Scientist: The target is thioredoxin, with this sequence: MKFEQPDDIQLDGLAERLDGLEETWGNALEKNLIEMNLDPNLKHSVIFIDNLETRVFCCEECDHWRRVEIRVYNEIADRKMCEDCDENY

The starting design is a 67-residue minibinder: SRLARLRAVLERQLAALSEAMPPEDARRYVRYFTRDFEFAARRGDFEEIETVLGDVEEAIEIARAEQ

Predicted structure:
């Protein structure tokens, strides 16, 4: 199944909505895609996920959506996290 | 326990999902769905856990339809 992909403006807007949320990956995407009049099934599109992941990610340490610009690898935890969480190590 | 049964369901679903798509794509979805499950589990939110399991089933259906 092929999905009509959001453009960069739509992806940037979605990232802005997600940044800072403490919410499951699935619900955050579905709710915000619907609010932007985009197909909520985009969360099942690898192309969409690749495009979104250039902008935001879910920090596994604090469970918040964050900008990728503050993403770092923490060798103690052996995983990626936001800089705020990394500072606690 | 209820949580243990639901976790076993998730594991079976994620195995089925992994068989339905390329390994790299599967690994990414497994990471996201596992995170969502644990997020809900830490809060004791079984309704949200059931939602996560439903999302995995939907992902499996979509992945199989694309084969």
């Amino acid at each position: 199944m092929k999905f009509e992909q959001p453009d960069d403006i739509q992806l940037d807007g979605l990232a802005e909505r997600l940044d800072g949320l403490e919410e499951t990956w699935g619900n955050a995407l579905e709710k915000n895609l619907i609010e932007m009049n985009l197909d909520p099934n985009l969360k099942h599109s690898v192309i969409f996920i690749d495009n979104l992941e250039t902008r935001v990610f879910c920090c596994e340490e604090c469970d918040h959506w964050r900008r990728v610009e503050i993403r770092v690898y923490n060798e103690i935890a052996d995983r990626k996290m936001c800089e705020d969480c990394d500072e606690n190590y | 326990s209820r949580l243990a049964r639901l976790r076993a369901v998730l594991e079976r679903q994620l195995a089925a999902l992994s068989e339905a798509m390329p390994p790299e794509d599967a690994r990414r979805y497994v990471r996201y769905f596992t995170r969502d499950f644990e997020f809900a589990a830490r809060r004791g939110d079984f309704e949200e856990i059931e939602t996560v399991l439903g999302d995995v089933e939907e992902a499996i259906e979509i992945a199989r339809a694309e084969q």

Where does it sit?

Colleague: Binder helix 2 lies across target W25, amid the target's acidic E22, D50, E53 and D63. Helix 3 passes target E30, K43 and H44. All structures and outcomes here are computational estimates, with nothing measured.

Scientist: The starting design is our reference until something beats it. What does R31Y, paired with a change at R35, do? The round is R31->Y + R35->E.

Colleague: Binder R31 grazes target E53 and E60, while R35 contacts C58 and forms a salt bridge with D63. Predicted binding is far weaker. The tyrosine hydrogen-bonds to the target's E60 backbone, but the glutamate sits near D63, and the pose shifts. Charge repulsion probably contributes.

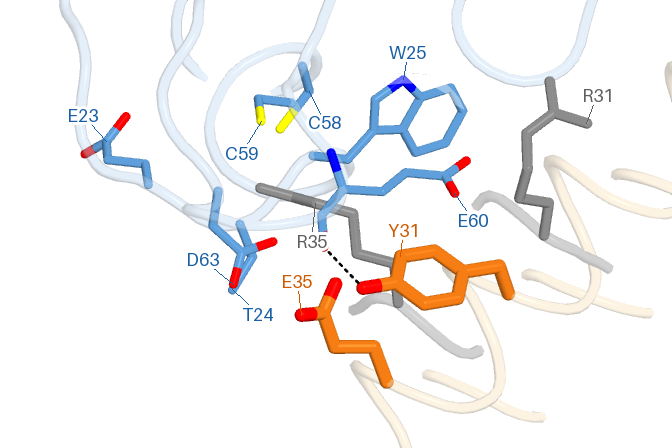
R31->Y + R35->E near target C58, E60 and D63, with old side chains gray, new ones orange and target residues blue. The close-ups each come from a single predicted structure, whose polar contacts are dashed; the discussion ignores those that don't recur across predictions.

Scientist: And Y32->M + E58->Y?

Colleague: Binder Y32 rests on target W25 and hydrogen-bonds to E53; E58 touches target H44. The modelled interaction gets weaker. Methionine packs against W25 and I49, and the new tyrosine keeps H44. Losing the bond to E53 may be the cost.

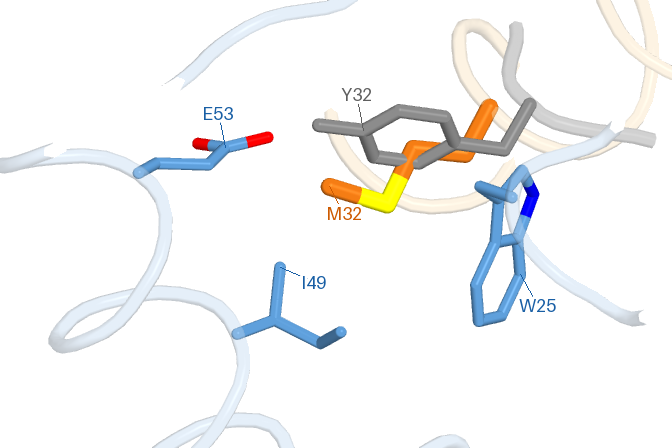
Y32->M beside target W25, I49 and E53.

Scientist: What about D25->S + E66->W?

Colleague: Binder D25 touches target V46, and E66 hydrogen-bonds to the target's M1 backbone. The pair is inferior by the score. Serine hardly reaches V46, while tryptophan lies against M1 and K2 without that bond. Either loss could matter.

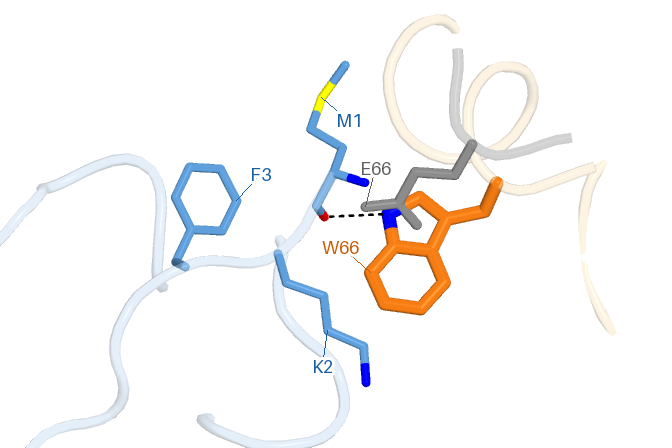
E66->W beside target M1, K2 and F3.

Scientist: How does R43->N + E58->Y fare?

Colleague: Binder R43 pairs with target E22, and E58 touches target H44. Predicted binding is about the same. Asparagine makes no lasting contact, while tyrosine meets N41 and H44. The salt bridge seems dispensable, unless the added packing offsets its loss.

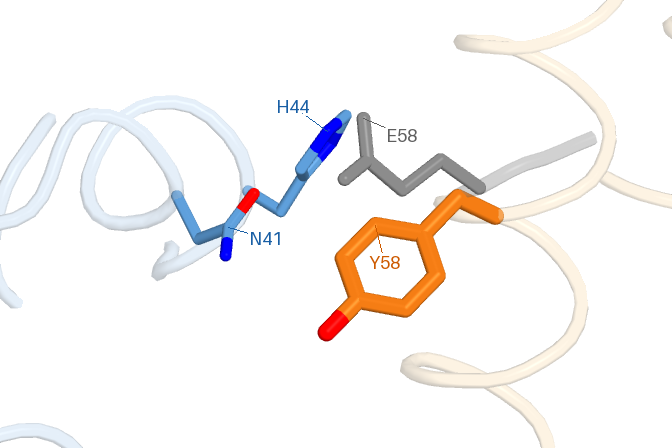
E58->Y beside target N41 and H44.

Scientist: And R28->F alone?

Colleague: Binder R28 lies against target I49 and forms salt bridges with D50 and E53. The change is predicted to weaken binding greatly. Phenylalanine touches all of these, plus V46, but has no charge, suggesting that packing cannot replace charge pairing at this acidic patch.

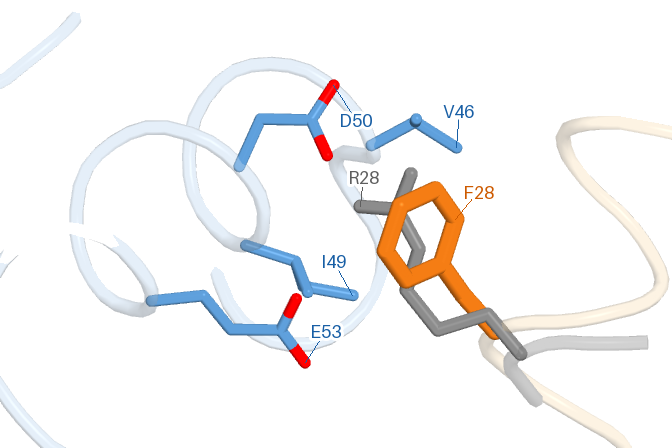
R28->F among target V46, I49, D50 and E53.

Scientist: What does D25->M do?

Colleague: Binder D25 sits against target V46. The modelled interaction gets much weaker. Methionine still touches V46, so the local contact doesn't explain it. Contacts elsewhere rearrange, with binder R28 leaving target I49 and binder F39 leaving target E22.

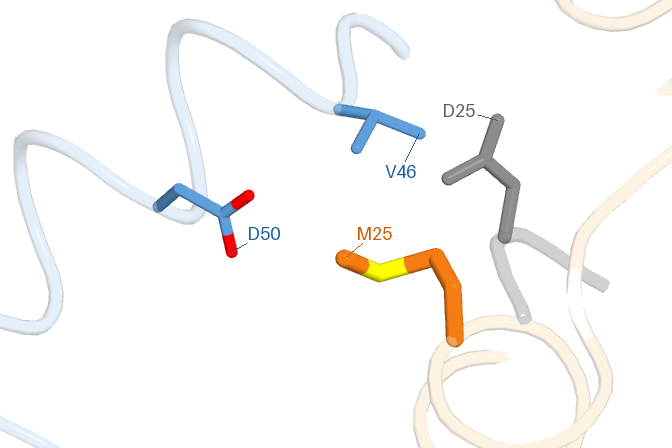
D25->M near target V46 and D50.

Scientist: How about A40->D + D55->I?

Colleague: Binder A40 has no stable contact; D55 pairs with target K43 but lies near the like-charged E30. This variant is superior by the score and becomes the reference. Isoleucine packs against target G26 and K43, the new aspartate just brushes T24, and binder E58 takes over the K43 salt bridge, though itself near E30. Gaining packing while K43 stays paired may help, but neither change is tested alone.

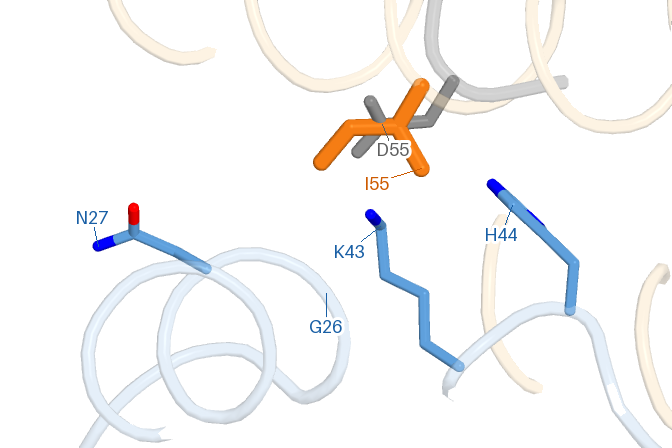
D55->I beside target G26, N27, K43 and H44.

Scientist: From there, E48->V + A59->M?

Colleague: Binder E48 now only grazes target N27, and A59 rests on target H44. Predicted binding is far weaker. No reliable pose emerges, so the new contacts are unknown. Methionine might crowd H44, though losing the glutamate could also matter.

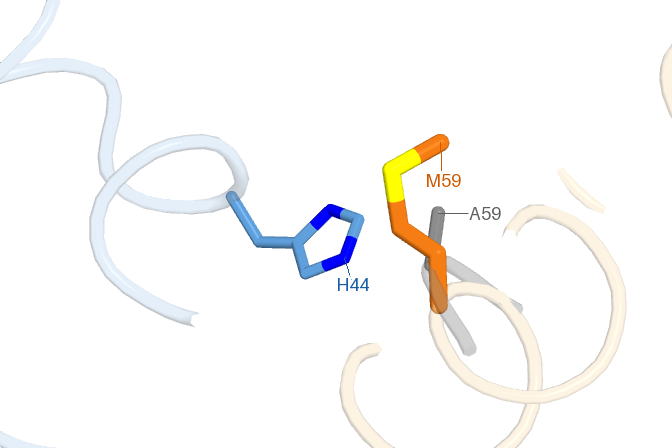
A59->M by target H44, with the variant laid onto the earlier design's pose.

Scientist: And A59->G?

Colleague: This replaces the same alanine against target H44. The modelled interaction gets stronger, and the glycine joins the reference. It scarcely touches H44. Removing the methyl group may give the histidine room, although no new contact accounts for the gain.

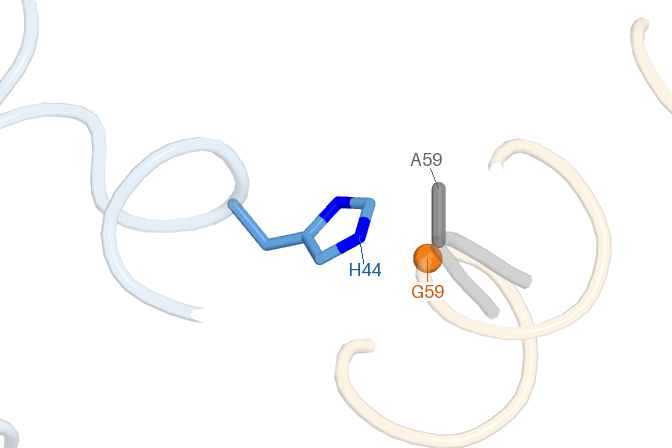
A59->G beside target H44.

Scientist: What happens with Y32->V + D36->V?

Colleague: Both binder residues lie against target W25. Y32 hydrogen-bonds to target E53, and D36 to the backbone of target W25 and G26. The variant is far inferior by the score and cannot be placed reliably. Valine side chains cannot make those bonds and suit helices poorly, either of which could contribute.

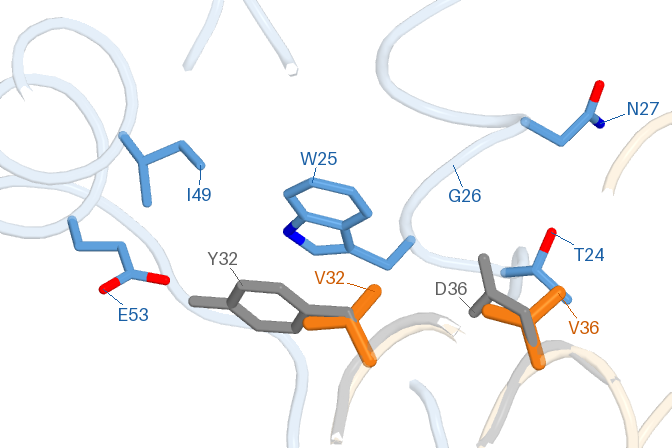
Y32->V + D36->V near target W25, G26 and E53, with the variant laid onto the earlier design's pose.

Scientist: And Y32->F + R35->K?

Colleague: Binder Y32 bonds to target E53, while R35 now engages the target's E60 backbone as well as D63. These changes are predicted to weaken binding sharply, leaving the pose uncertain. A ring and a positive charge remain, so the tyrosine hydroxyl, arginine's broader hydrogen-bonding group, or both probably matter.

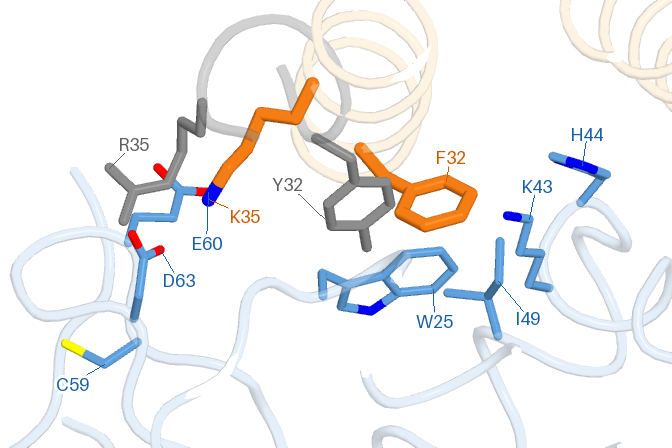
Y32->F + R35->K near target W25, E60 and D63.

Scientist: What about D25->E + Y29->E?

Colleague: Binder D25 touches target V46. Y29 nestles among target W25, H44 and I49 and hydrogen-bonds to the K43 and H44 backbone. Predicted binding is much weaker, with no dependable pose. Putting a charge in that largely nonpolar niche is a plausible cause, though position 25 is also sensitive.

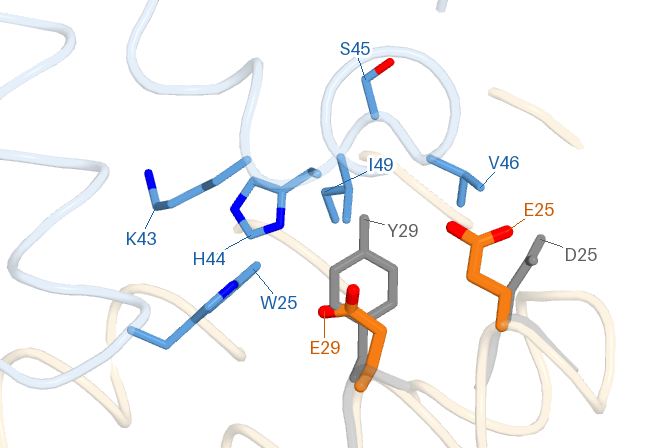
D25->E + Y29->E near target W25, H44, V46 and I49, with the variant laid onto the earlier design's pose.

Scientist: How does the round with I62->Y + E66->Q go?

Colleague: Binder I62 contacts target F3, N41 and H44, and E66 touches target M1. The result is about level by the score, so the reference stays. Tyrosine adds packing with M1 and a hydrogen bond to N41, and glutamine bonds to the M1 backbone. Such bonds may merely replace ones to water.

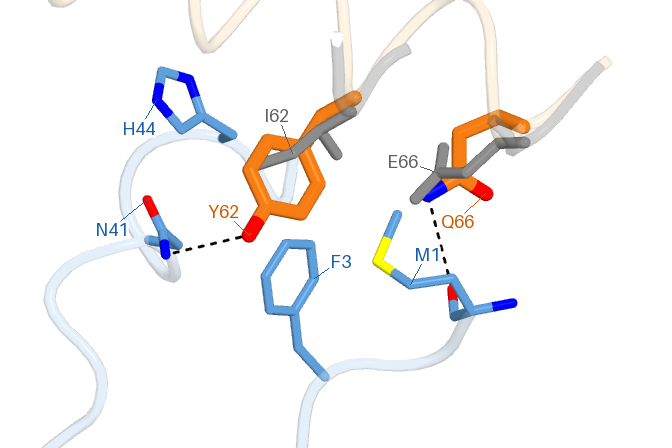
I62->Y + E66->Q beside target M1, F3, N41 and H44.

Scientist: And G54->R + I62->V?

Colleague: Binder G54 has no consistent partner, while I62 meets target F3, N41 and H44. The pair is predicted to strengthen binding and becomes the reference. Arginine forms a salt bridge with target E30, and valine keeps F3 and H44. Pairing E30 is an appealing explanation, but the valine's share is unknown.

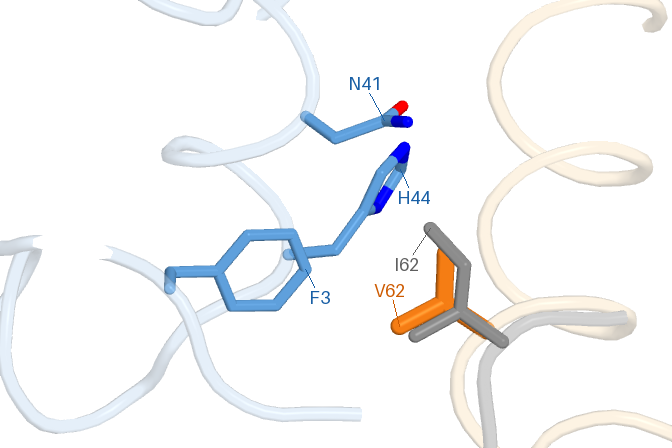
I62->V beside target F3, N41 and H44.

Scientist: What follows from R28->L + D36->I?

Colleague: Binder R28 pairs with target D50 and E53, and D36 bonds to the backbone of target W25 and G26. The modelled interaction gets far weaker, and no trustworthy pose remains. Nonpolar side chains can supply neither interaction, which likely explains it.

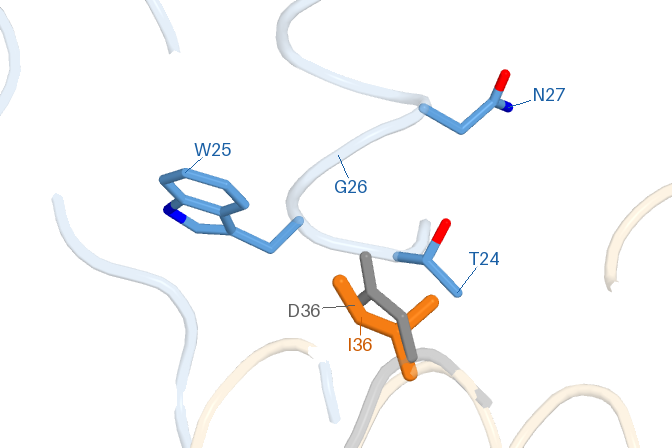
D36->I near target T24, W25, G26 and N27, with the variant laid onto the earlier design's pose.

Scientist: How about Y29->F + F33->Y?

Colleague: Both binder rings touch target W25, and Y29 also bonds to the target's K43 and H44 backbone. Predicted binding is essentially unchanged, and the reference stays. Phenylalanine loses those bonds but keeps its packing and adds target V46; the new tyrosine keeps W25 and bonds to H44. Preserving the rings may be what counts.

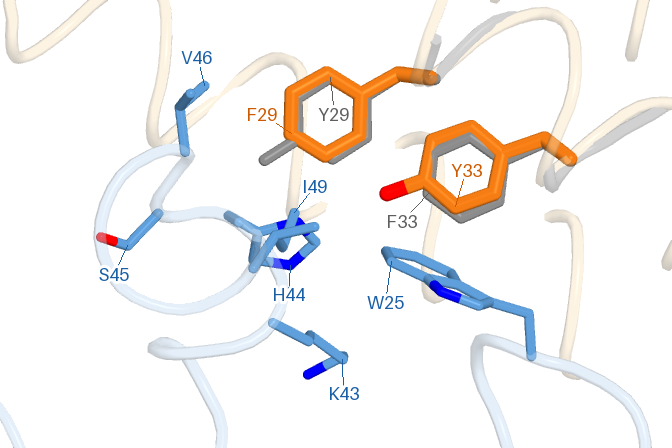
Y29->F + F33->Y near target W25, H44, V46 and I49.

Scientist: And Y29->F by itself?

Colleague: Binder Y29 starts with the same packing and backbone bonds. The modelled interaction holds about steady, and the change is not kept. Phenylalanine contacts target W25, H44, V46 and I49, so the hydroxyl appears optional even without a tyrosine at binder position 33.

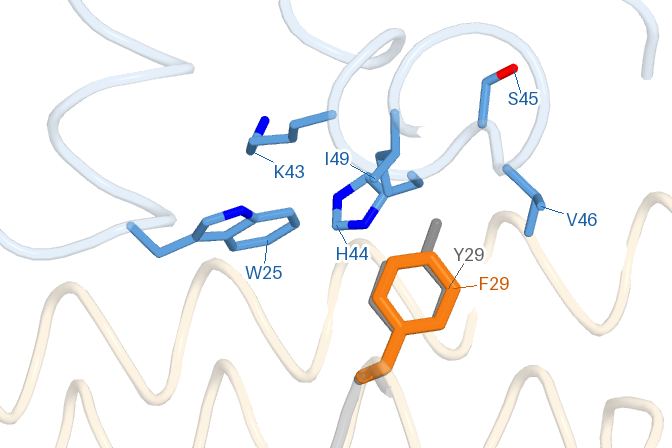
Y29->F among target W25, H44, V46 and I49.

Scientist: What does D36->S + D40->L give?

Colleague: Binder D36 bonds to the backbone of target W25 and G26, while D40 skims target T24. This pair is far inferior by the score. Serine only grazes W25 and H44, leucine brushes H44, and binder R42 loses its salt bridge to target D63. Serine, shorter and uncharged, probably cannot hold that backbone, though leucine may share the blame.

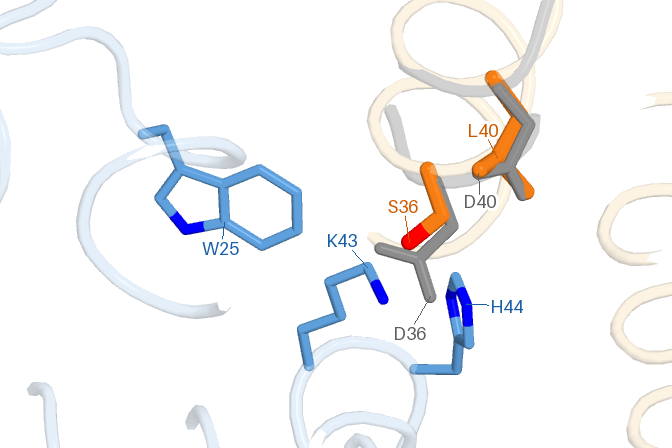
D36->S + D40->L near target W25, K43 and H44, with the old binder laid onto the new pose.

Scientist: And F39->K + E48->L?

Colleague: Binder F39 lies across target E22, T24 and D63, and E48 lightly touches target N27. Predicted binding is much weaker. Lysine contacts target E60 instead, leucine grazes H44, and binder R35 loses its bond to the E60 backbone. The ring may help seat helix 2, but E48 could matter too.

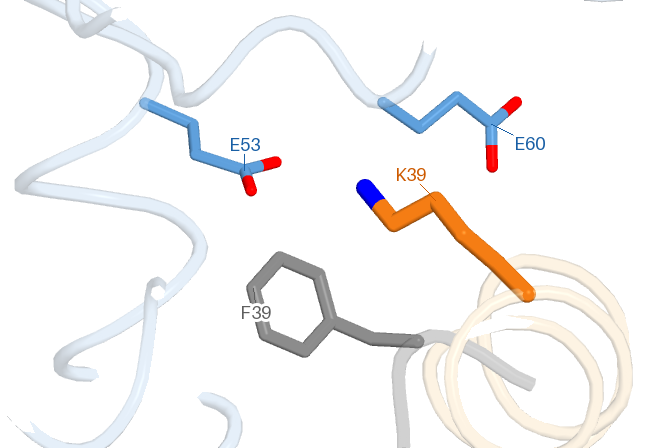
F39->K near target E53 and E60, with the old binder laid onto the new pose.

Scientist: Which design comes out best?

Colleague: The one carrying A40->D + G54->R + D55->I + A59->G + I62->V. It has a confidently modelled interface and far stronger predicted binding than the start: SRLARLRAVLERQLAALSEAMPPEDARRYVRYFTRDFEFDARRGDFEEIETVLRIVEEGIEVARAEQ

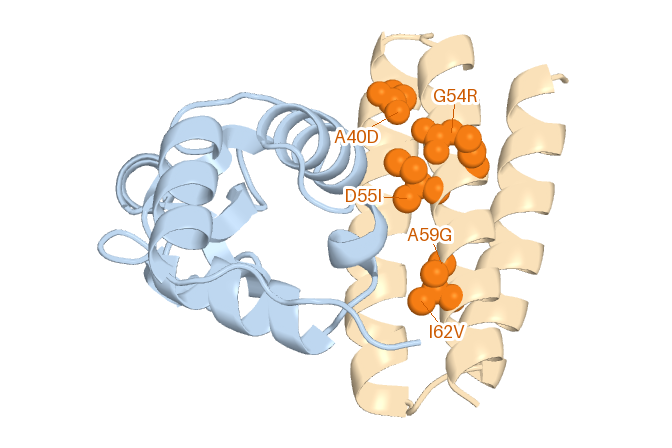
The whole final complex, with the target pale blue, the binder pale orange and side chains that differ from the start as orange spheres.

Scientist: So what does this target want from a binder?

Colleague: The predictions favor a helix 2 that surrounds target W25 with aromatic rings at 29, 32 and 33. Position 29 accepts phenylalanine or tyrosine, while 32 seems best left as tyrosine, bonding to target E53. They favor arginines at 28 and 35 facing target D50, E53 and D63, aspartate at 36 for the target's W25 and G26 backbone, and keeping binder D25 and F39.

On helix 3, they favor arginine at 54 opposite target E30, isoleucine at 55 against G26 and K43, glycine at 59 beside H44, and valine at the fairly tolerant position 62. They disfavor nonpolar replacements at 28, 36 or 48, acids at 29 or 35, and bulk at 59. Many of these preferences rest on paired changes; the clearest evidence from single changes is for binder D25, R28 and G59, and for the optional hydroxyl at 29.